# Side-chain replacements in a nanobody against thioredoxin

The target is thioredoxin from Eimeriidae.

Target sequence: MPSQLVKSAQEYDAATQEGTVVVTFFATWNGPSRQIKPFVEEQSNKKEYANFKFVQVDADECPELTEREDVSSMPTLKIYKNGKCIQNLAGANVNTVSECLKKLIQAN

Starting nanobody, numbered sequentially along its chain: QVQLQESGGGLVQAGGSLRLSCVASGRINGIVFSVWFRQAPGKERKFVAAISRRRTAYAESVKGRFTISRDNAKNTVHLQMNSLKPEDTAVYYCHSLPEDEDPFYWGKGTQVTVSS

None of these binders has been made or tested; all structures and effects on binding are predictions.

## CDR2 and the aromatic contacts

The double mutant S52P/F104W is predicted to destabilize the complex relative to the starting design, which serves as the reference. The binder's Ser52, in CDR2, hydrogen-bonds to the backbone of target Asp60, while Phe104, in CDR3, lies against target Ser72, Ser73 and Met74. Proline lacks the hydroxyl and tryptophan may be too bulky, but the mutant cannot be placed reliably, and either replacement could be responsible.

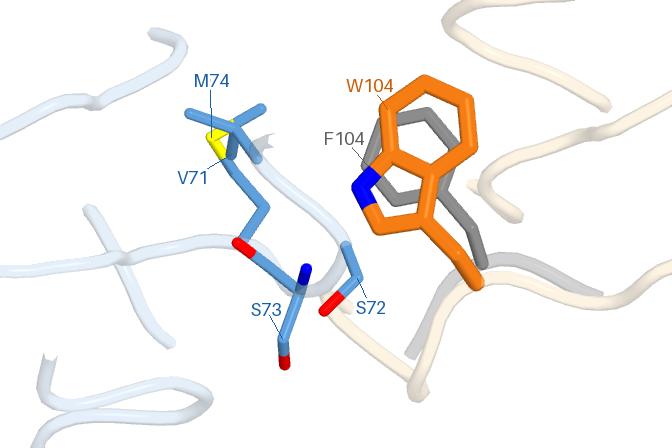
F104W overlaid on the reference pose, with the old side chain gray, the new one orange and target Val71, Ser72, Ser73 and Met74 blue. Here and below, any dashes link polar atoms that lie close in one sampled model; the text counts only contacts that most of the models share.

R55N also brings a predicted loss. Arg55 of CDR2 lies along target Glu61 and Pro63, engaging Glu61 through a salt bridge and a hydrogen bond to its backbone. The mutant's pose is uncertain, but the shorter, neutral asparagine probably lacks the reach and charge this acidic site favors.

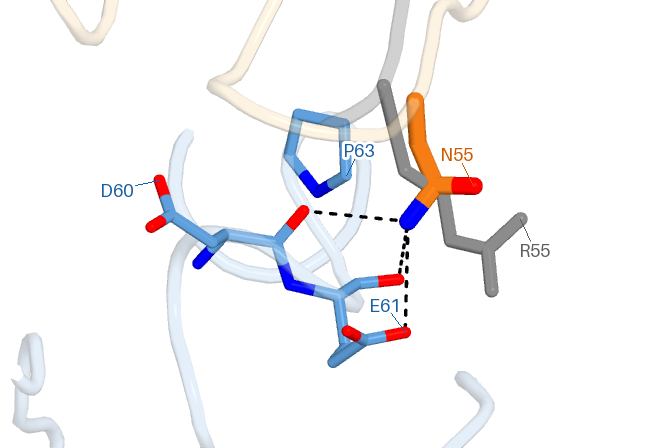
R55N near target Asp60, Glu61 and Pro63.

Further along CDR2, A57G is predicted to destabilize the complex. Ala57 only grazes target Pro63 and Glu64, and no dependable pose emerges with glycine. So slight a contact hardly explains the result; added backbone flexibility may contribute.

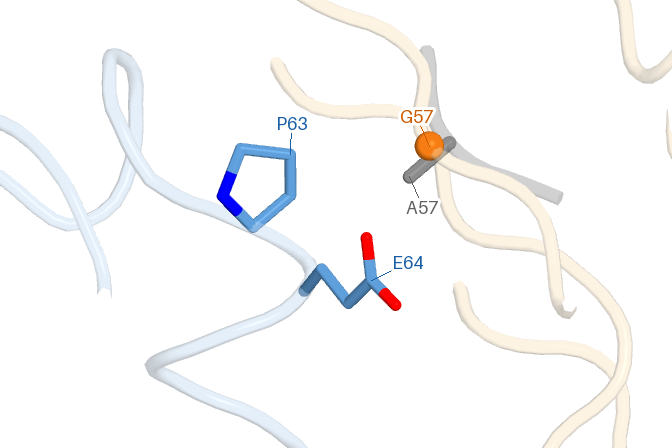
A57G beside target Pro63 and Glu64.

A predicted loss follows F33V as well. The CDR1 residue Phe33 nestles among target Trp29, Ala59, Pro63 and Thr66. Valine, which leaves the binding arrangement unresolved, is probably too small to cover this largely nonpolar patch.

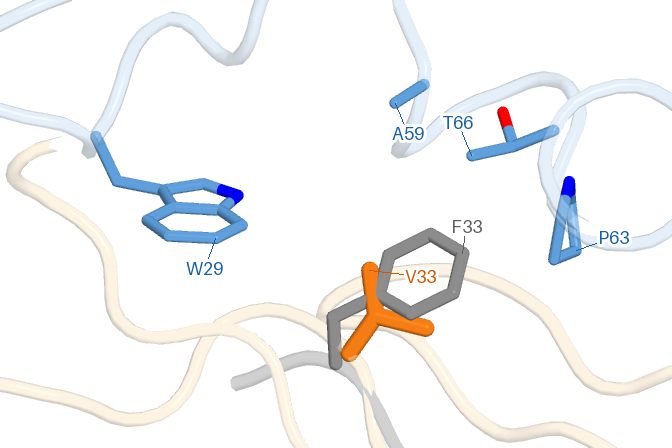
F33V superimposed on the reference pose, with target Trp29, Ala59, Pro63 and Thr66.

R54N leaves predicted stability essentially unchanged and is not retained. The salt bridges from Arg54 to target Asp60 and Glu61 give way to a hydrogen bond with Glu61, and the binder's Asp102 loses its backbone bond to target Ser73. Positive charge thus seems dispensable at position 54, unlike at its neighbor, 55.

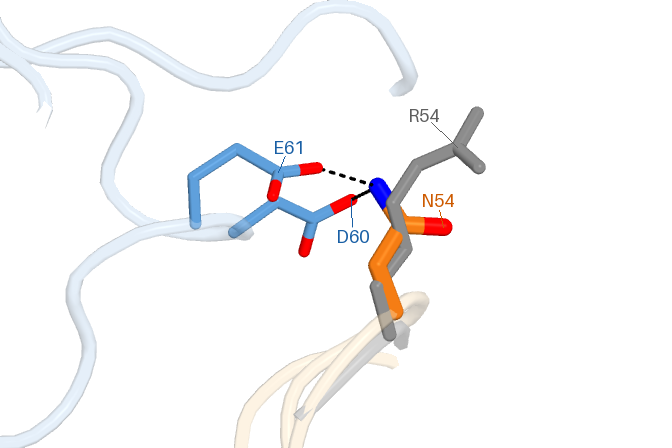
R54N facing target Asp60 and Glu61.

## The surface from Trp29 to Glu67

F33Y is predicted to stabilize the complex and becomes the reference. The ring keeps its contacts with target Trp29, Ala59 and Pro63, loses Thr66, and gains a hydrogen bond to Glu67. Tyrosine plausibly suits a nonpolar patch with an acidic edge, offering a ring to one and a hydroxyl to the other.

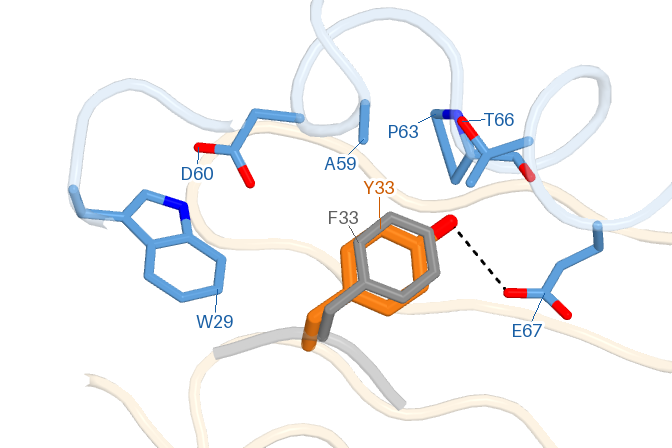
F33Y among target Trp29, Ala59, Pro63, Thr66 and Glu67.

Against this reference, Y33L/D102I gives a predicted loss. Leucine removes the ring and hydroxyl of Tyr33, while isoleucine displaces a CDR3 aspartate that touches target Pro32 and pairs with Met74 through the backbone. With two replacements and no trustworthy pose, the cost cannot be assigned to either.

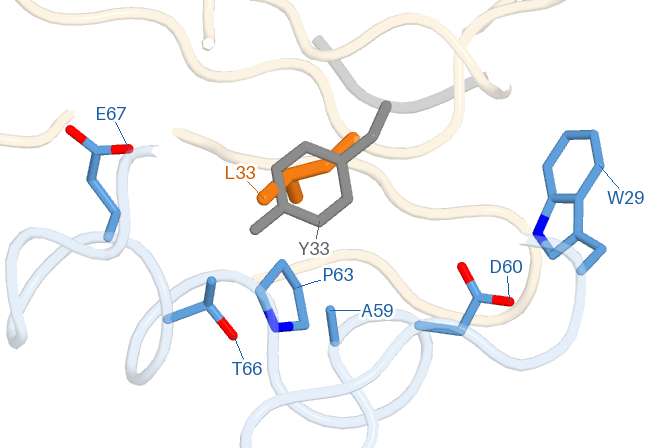
Y33L with target Trp29, Ala59, Pro63, Thr66 and Glu67.

Y58L has little predicted effect and is set aside. Both side chains at this CDR2 position merely brush target Glu64. Elsewhere, the binder's Leu97 and Pro98 gain contacts with target Asn30, while Tyr33 loses Trp29 and Glu67 and Ser52 loses its bond to the Asp60 backbone. These shifts may offset one another.

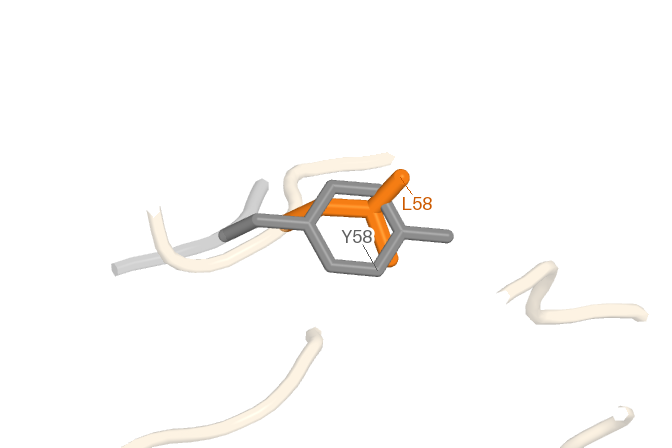
Y58L, with no target residue near enough to be drawn.

R53V/R54S yields a predicted gain, and both replacements enter the reference. Val53 preserves the arginine's contact with target Trp29 and its backbone bond to Asp60, and now also rests against Asp60. Ser54 exchanges a salt bridge to target Glu61 for hydrogen bonds with Asp60 and Glu61. Compact residues may let CDR2 settle more snugly on this acidic loop, although neither replacement is examined alone.

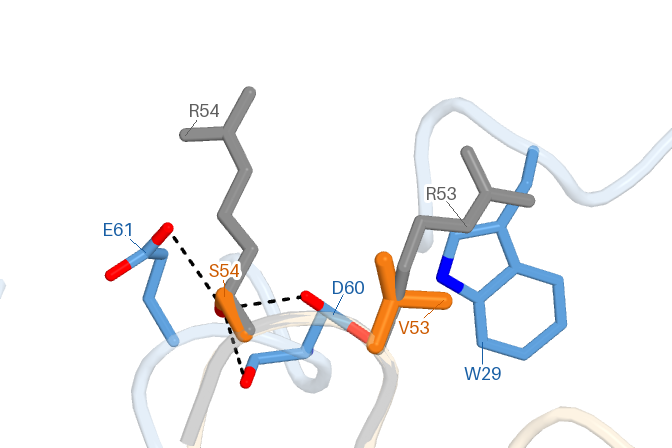
R53V/R54S against target Trp29, Asp60 and Glu61.

## CDR3 and the contacts around Trp29

L97A is predicted to destabilize the complex. Leu97 of CDR3 spans target Trp29 and Met74, whereas alanine reaches only Trp29. A new backbone bond between the binder's Asp100 and Trp29 apparently cannot make up for the lost hydrophobic contact.

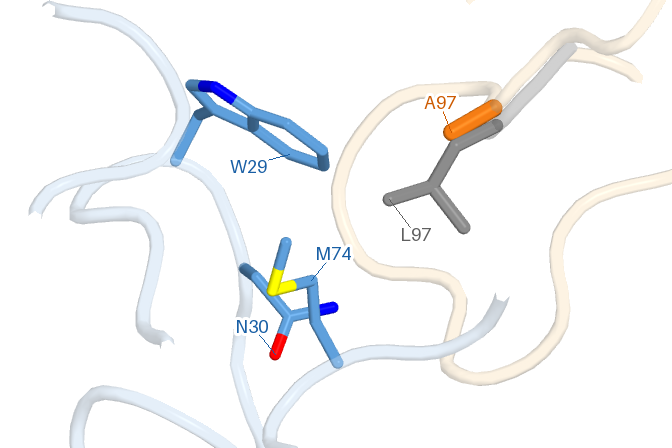
L97A near target Trp29, Asn30 and Met74.

With D100G, the predicted loss is large. Asp100 hydrogen-bonds to the backbone of target Gly31 and forms a salt bridge with Arg34, both in a helix. Glycine can supply neither side-chain interaction and may loosen CDR3, though the mutant's placement is too uncertain to show this.

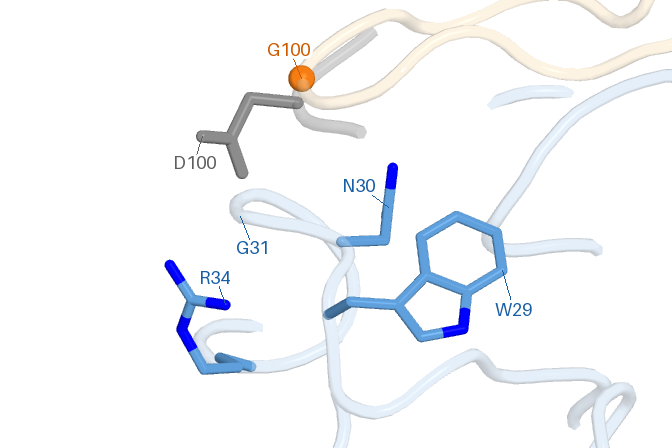
D100G beside target Trp29, Asn30, Gly31 and Arg34.

Y33M is predicted to destabilize the complex severely. In the reference, Tyr33 contacts target Trp29 and Pro63 and hydrogen-bonds to Glu67 and the Pro63 backbone. Methionine yields no settled pose. Together with the valine result, this suggests that the site needs a flat, rigid ring more than hydrophobicity alone.

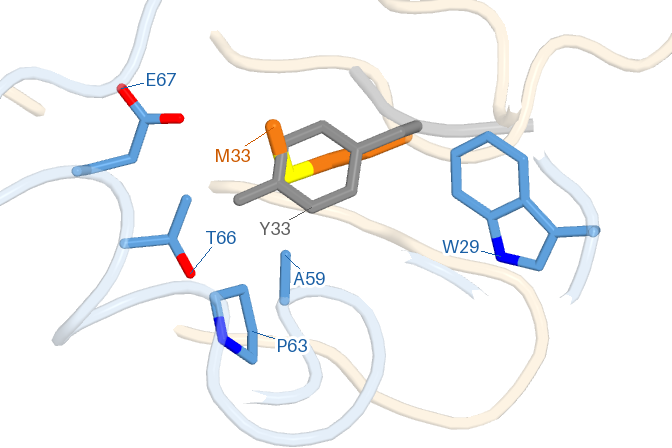
Y33M overlaid on the reference pose, among target Trp29, Ala59, Pro63, Thr66 and Glu67.

## The acidic patch and the Met74 backbone

R55Q/Y58W produces a large predicted loss. Glutamine gives up the salt bridge from Arg55 to target Glu61, and tryptophan adds bulk at the margin near Glu64. The mutant is not reliably positioned; the earlier R55N result casts suspicion on the missing arginine, but tryptophan may share the cost.

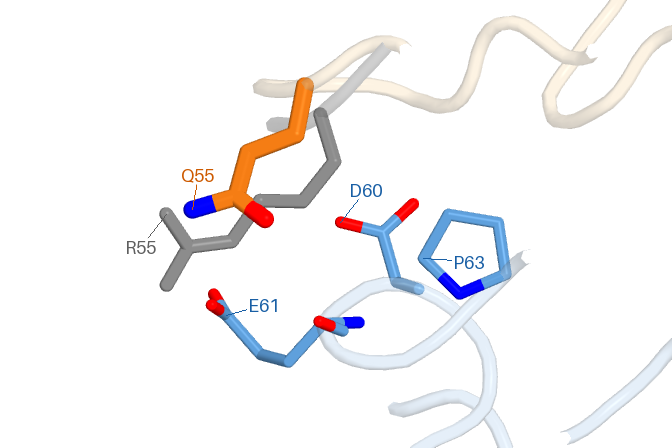
R55Q superimposed on the reference pose, with target Asp60, Glu61 and Pro63.

D102T is predicted to stabilize the complex and is adopted as the reference. Thr102 keeps the backbone pairing with target Met74 but loses the backbone bond to Ser73, so its contacts do not explain the gain. Threonine may favor an extended backbone, or be easier to bury than a charged aspartate.

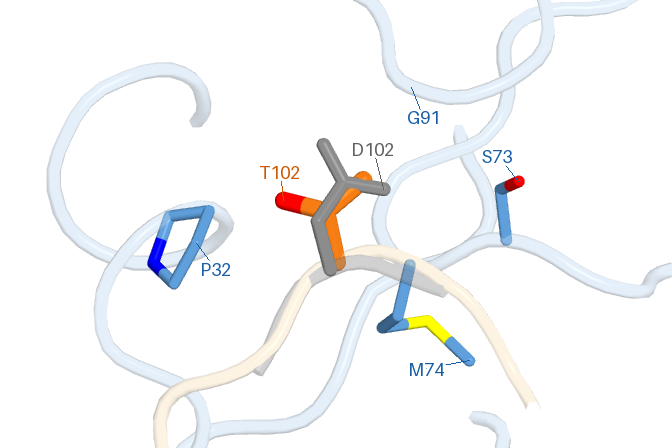
D102T near target Pro32, Ser73, Met74 and Gly91.

For A57M, a large loss is predicted. Ala57 now sits against target Pro63 and Glu64, while methionine touches only Pro63. The binder's Phe47 moves from target Glu67 to Glu64, Phe37 meets Glu67, and Ala50 meets Pro63; meanwhile Tyr33 loses its bond to Glu67 and Ser52 its bond to the Asp60 backbone. The longer side chain appears to push the binder out of register.

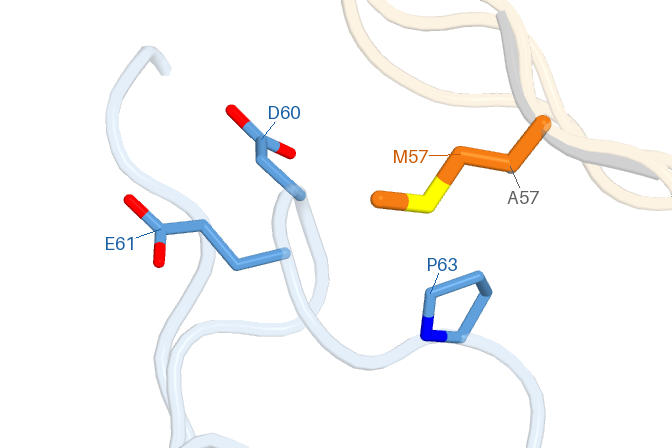
A57M with the reference binder laid onto the mutant's pose, near target Asp60, Glu61 and Pro63.

S54T/R55V is predicted to destabilize the complex strongly. Threonine retains a hydroxyl but may crowd the hydrogen bonds that Ser54 makes with target Asp60 and Glu61, and valine cannot reproduce the Arg55 salt bridge. No credible pose results, and the two effects cannot be separated.

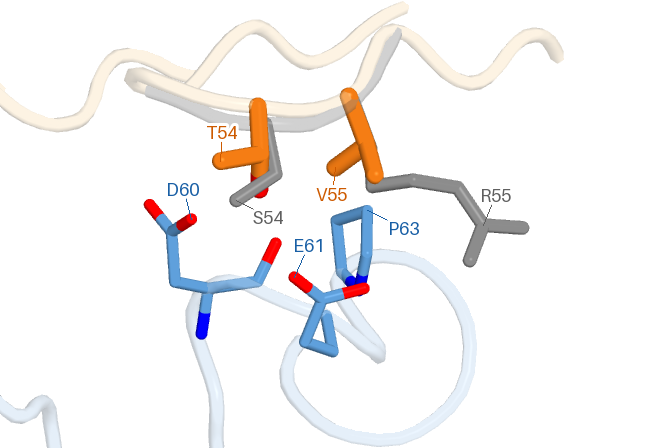
S54T/R55V overlaid on the reference pose, facing target Asp60, Glu61 and Pro63.

## CDR3 at Gly31 and Pro32

D100T incurs a large predicted loss. The hydrogen bond from Asp100 to the backbone of target Gly31 disappears, and threonine only skims Pro32. Framework Arg45 gains salt bridges to target Glu67 and Asp70, and Phe47 reaches Glu64, but Tyr33 releases Glu67 and Arg55 leaves Pro63. Since this reference shows no Asp100 salt bridge to Arg34, the carboxylate's hold on Gly31 is the likelier common factor with D100G.

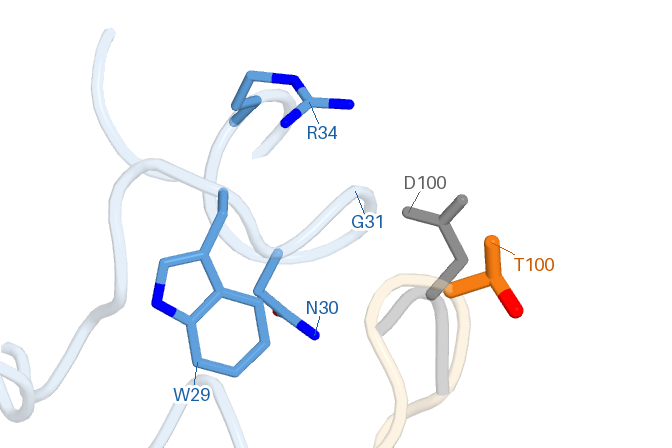
D100T beside target Trp29, Asn30, Gly31 and Arg34.

T102P, too, is predicted to destabilize the complex greatly. Thr102 meets target Met74 backbone to backbone. Proline has no amide hydrogen and restricts the chain's geometry, so it probably disrupts this pairing, although the mutant's pose remains undetermined.

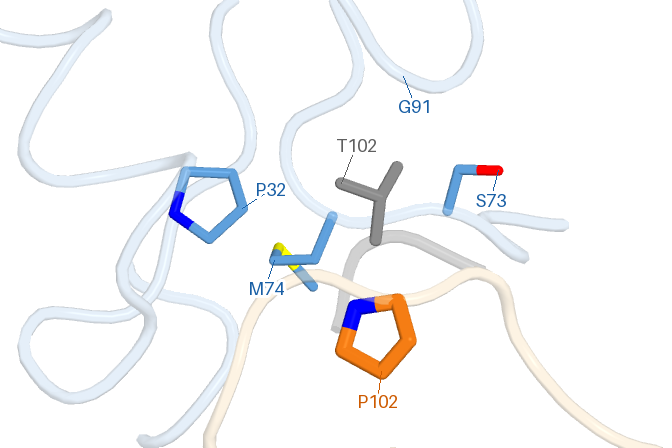
T102P superimposed on the reference pose, near target Pro32, Ser73, Met74 and Gly91.

## The interface as a whole

The best design carries F33Y/R53V/R54S/D102T. It is predicted to form a far more stable complex than the starting nanobody, with moderate confidence in the modelled interface.

Final sequence: QVQLQESGGGLVQAGGSLRLSCVASGRINGIVYSVWFRQAPGKERKFVAAISVSRTAYAESVKGRFTISRDNAKNTVHLQMNSLKPEDTAVYYCHSLPEDETPFYWGKGTQVTVSS

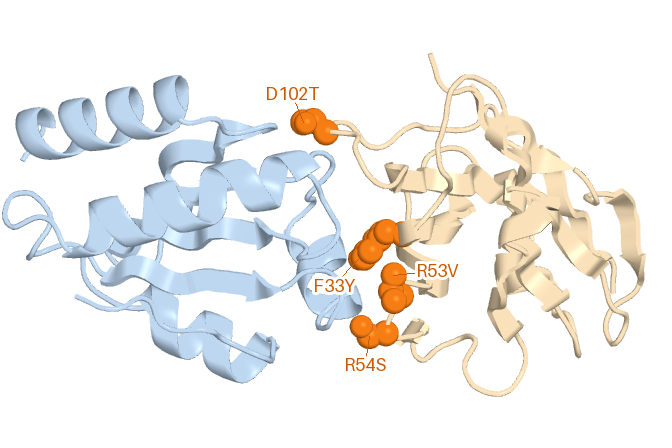
The final complex, with the target pale blue, the binder pale orange and the side chains that differ from the start as orange spheres.

The predictions favor nonpolar cover for target Trp29 from binder positions 32, 33, 53 and 97. Position 33 needs an aromatic ring, preferably tyrosine, whose hydroxyl can reach target Glu67, and position 97 a side chain long enough to touch Met74, such as leucine. At target Asp60 and Glu61, they favor Ser52 and the compact Val53/Ser54 pair, with Arg55 providing the positive charge. Alanine suits position 57, while position 58 tolerates leucine. In CDR3, they favor Asp100 against the target's Gly31 backbone, and Thr102 and Phe104 pairing through their backbones with target Met74 and Ser72.

The predictions argue against aliphatic residues at binder position 33, giving up Arg55 or Asp100, shortening Leu97, glycine or a long side chain at 57, and proline at 102.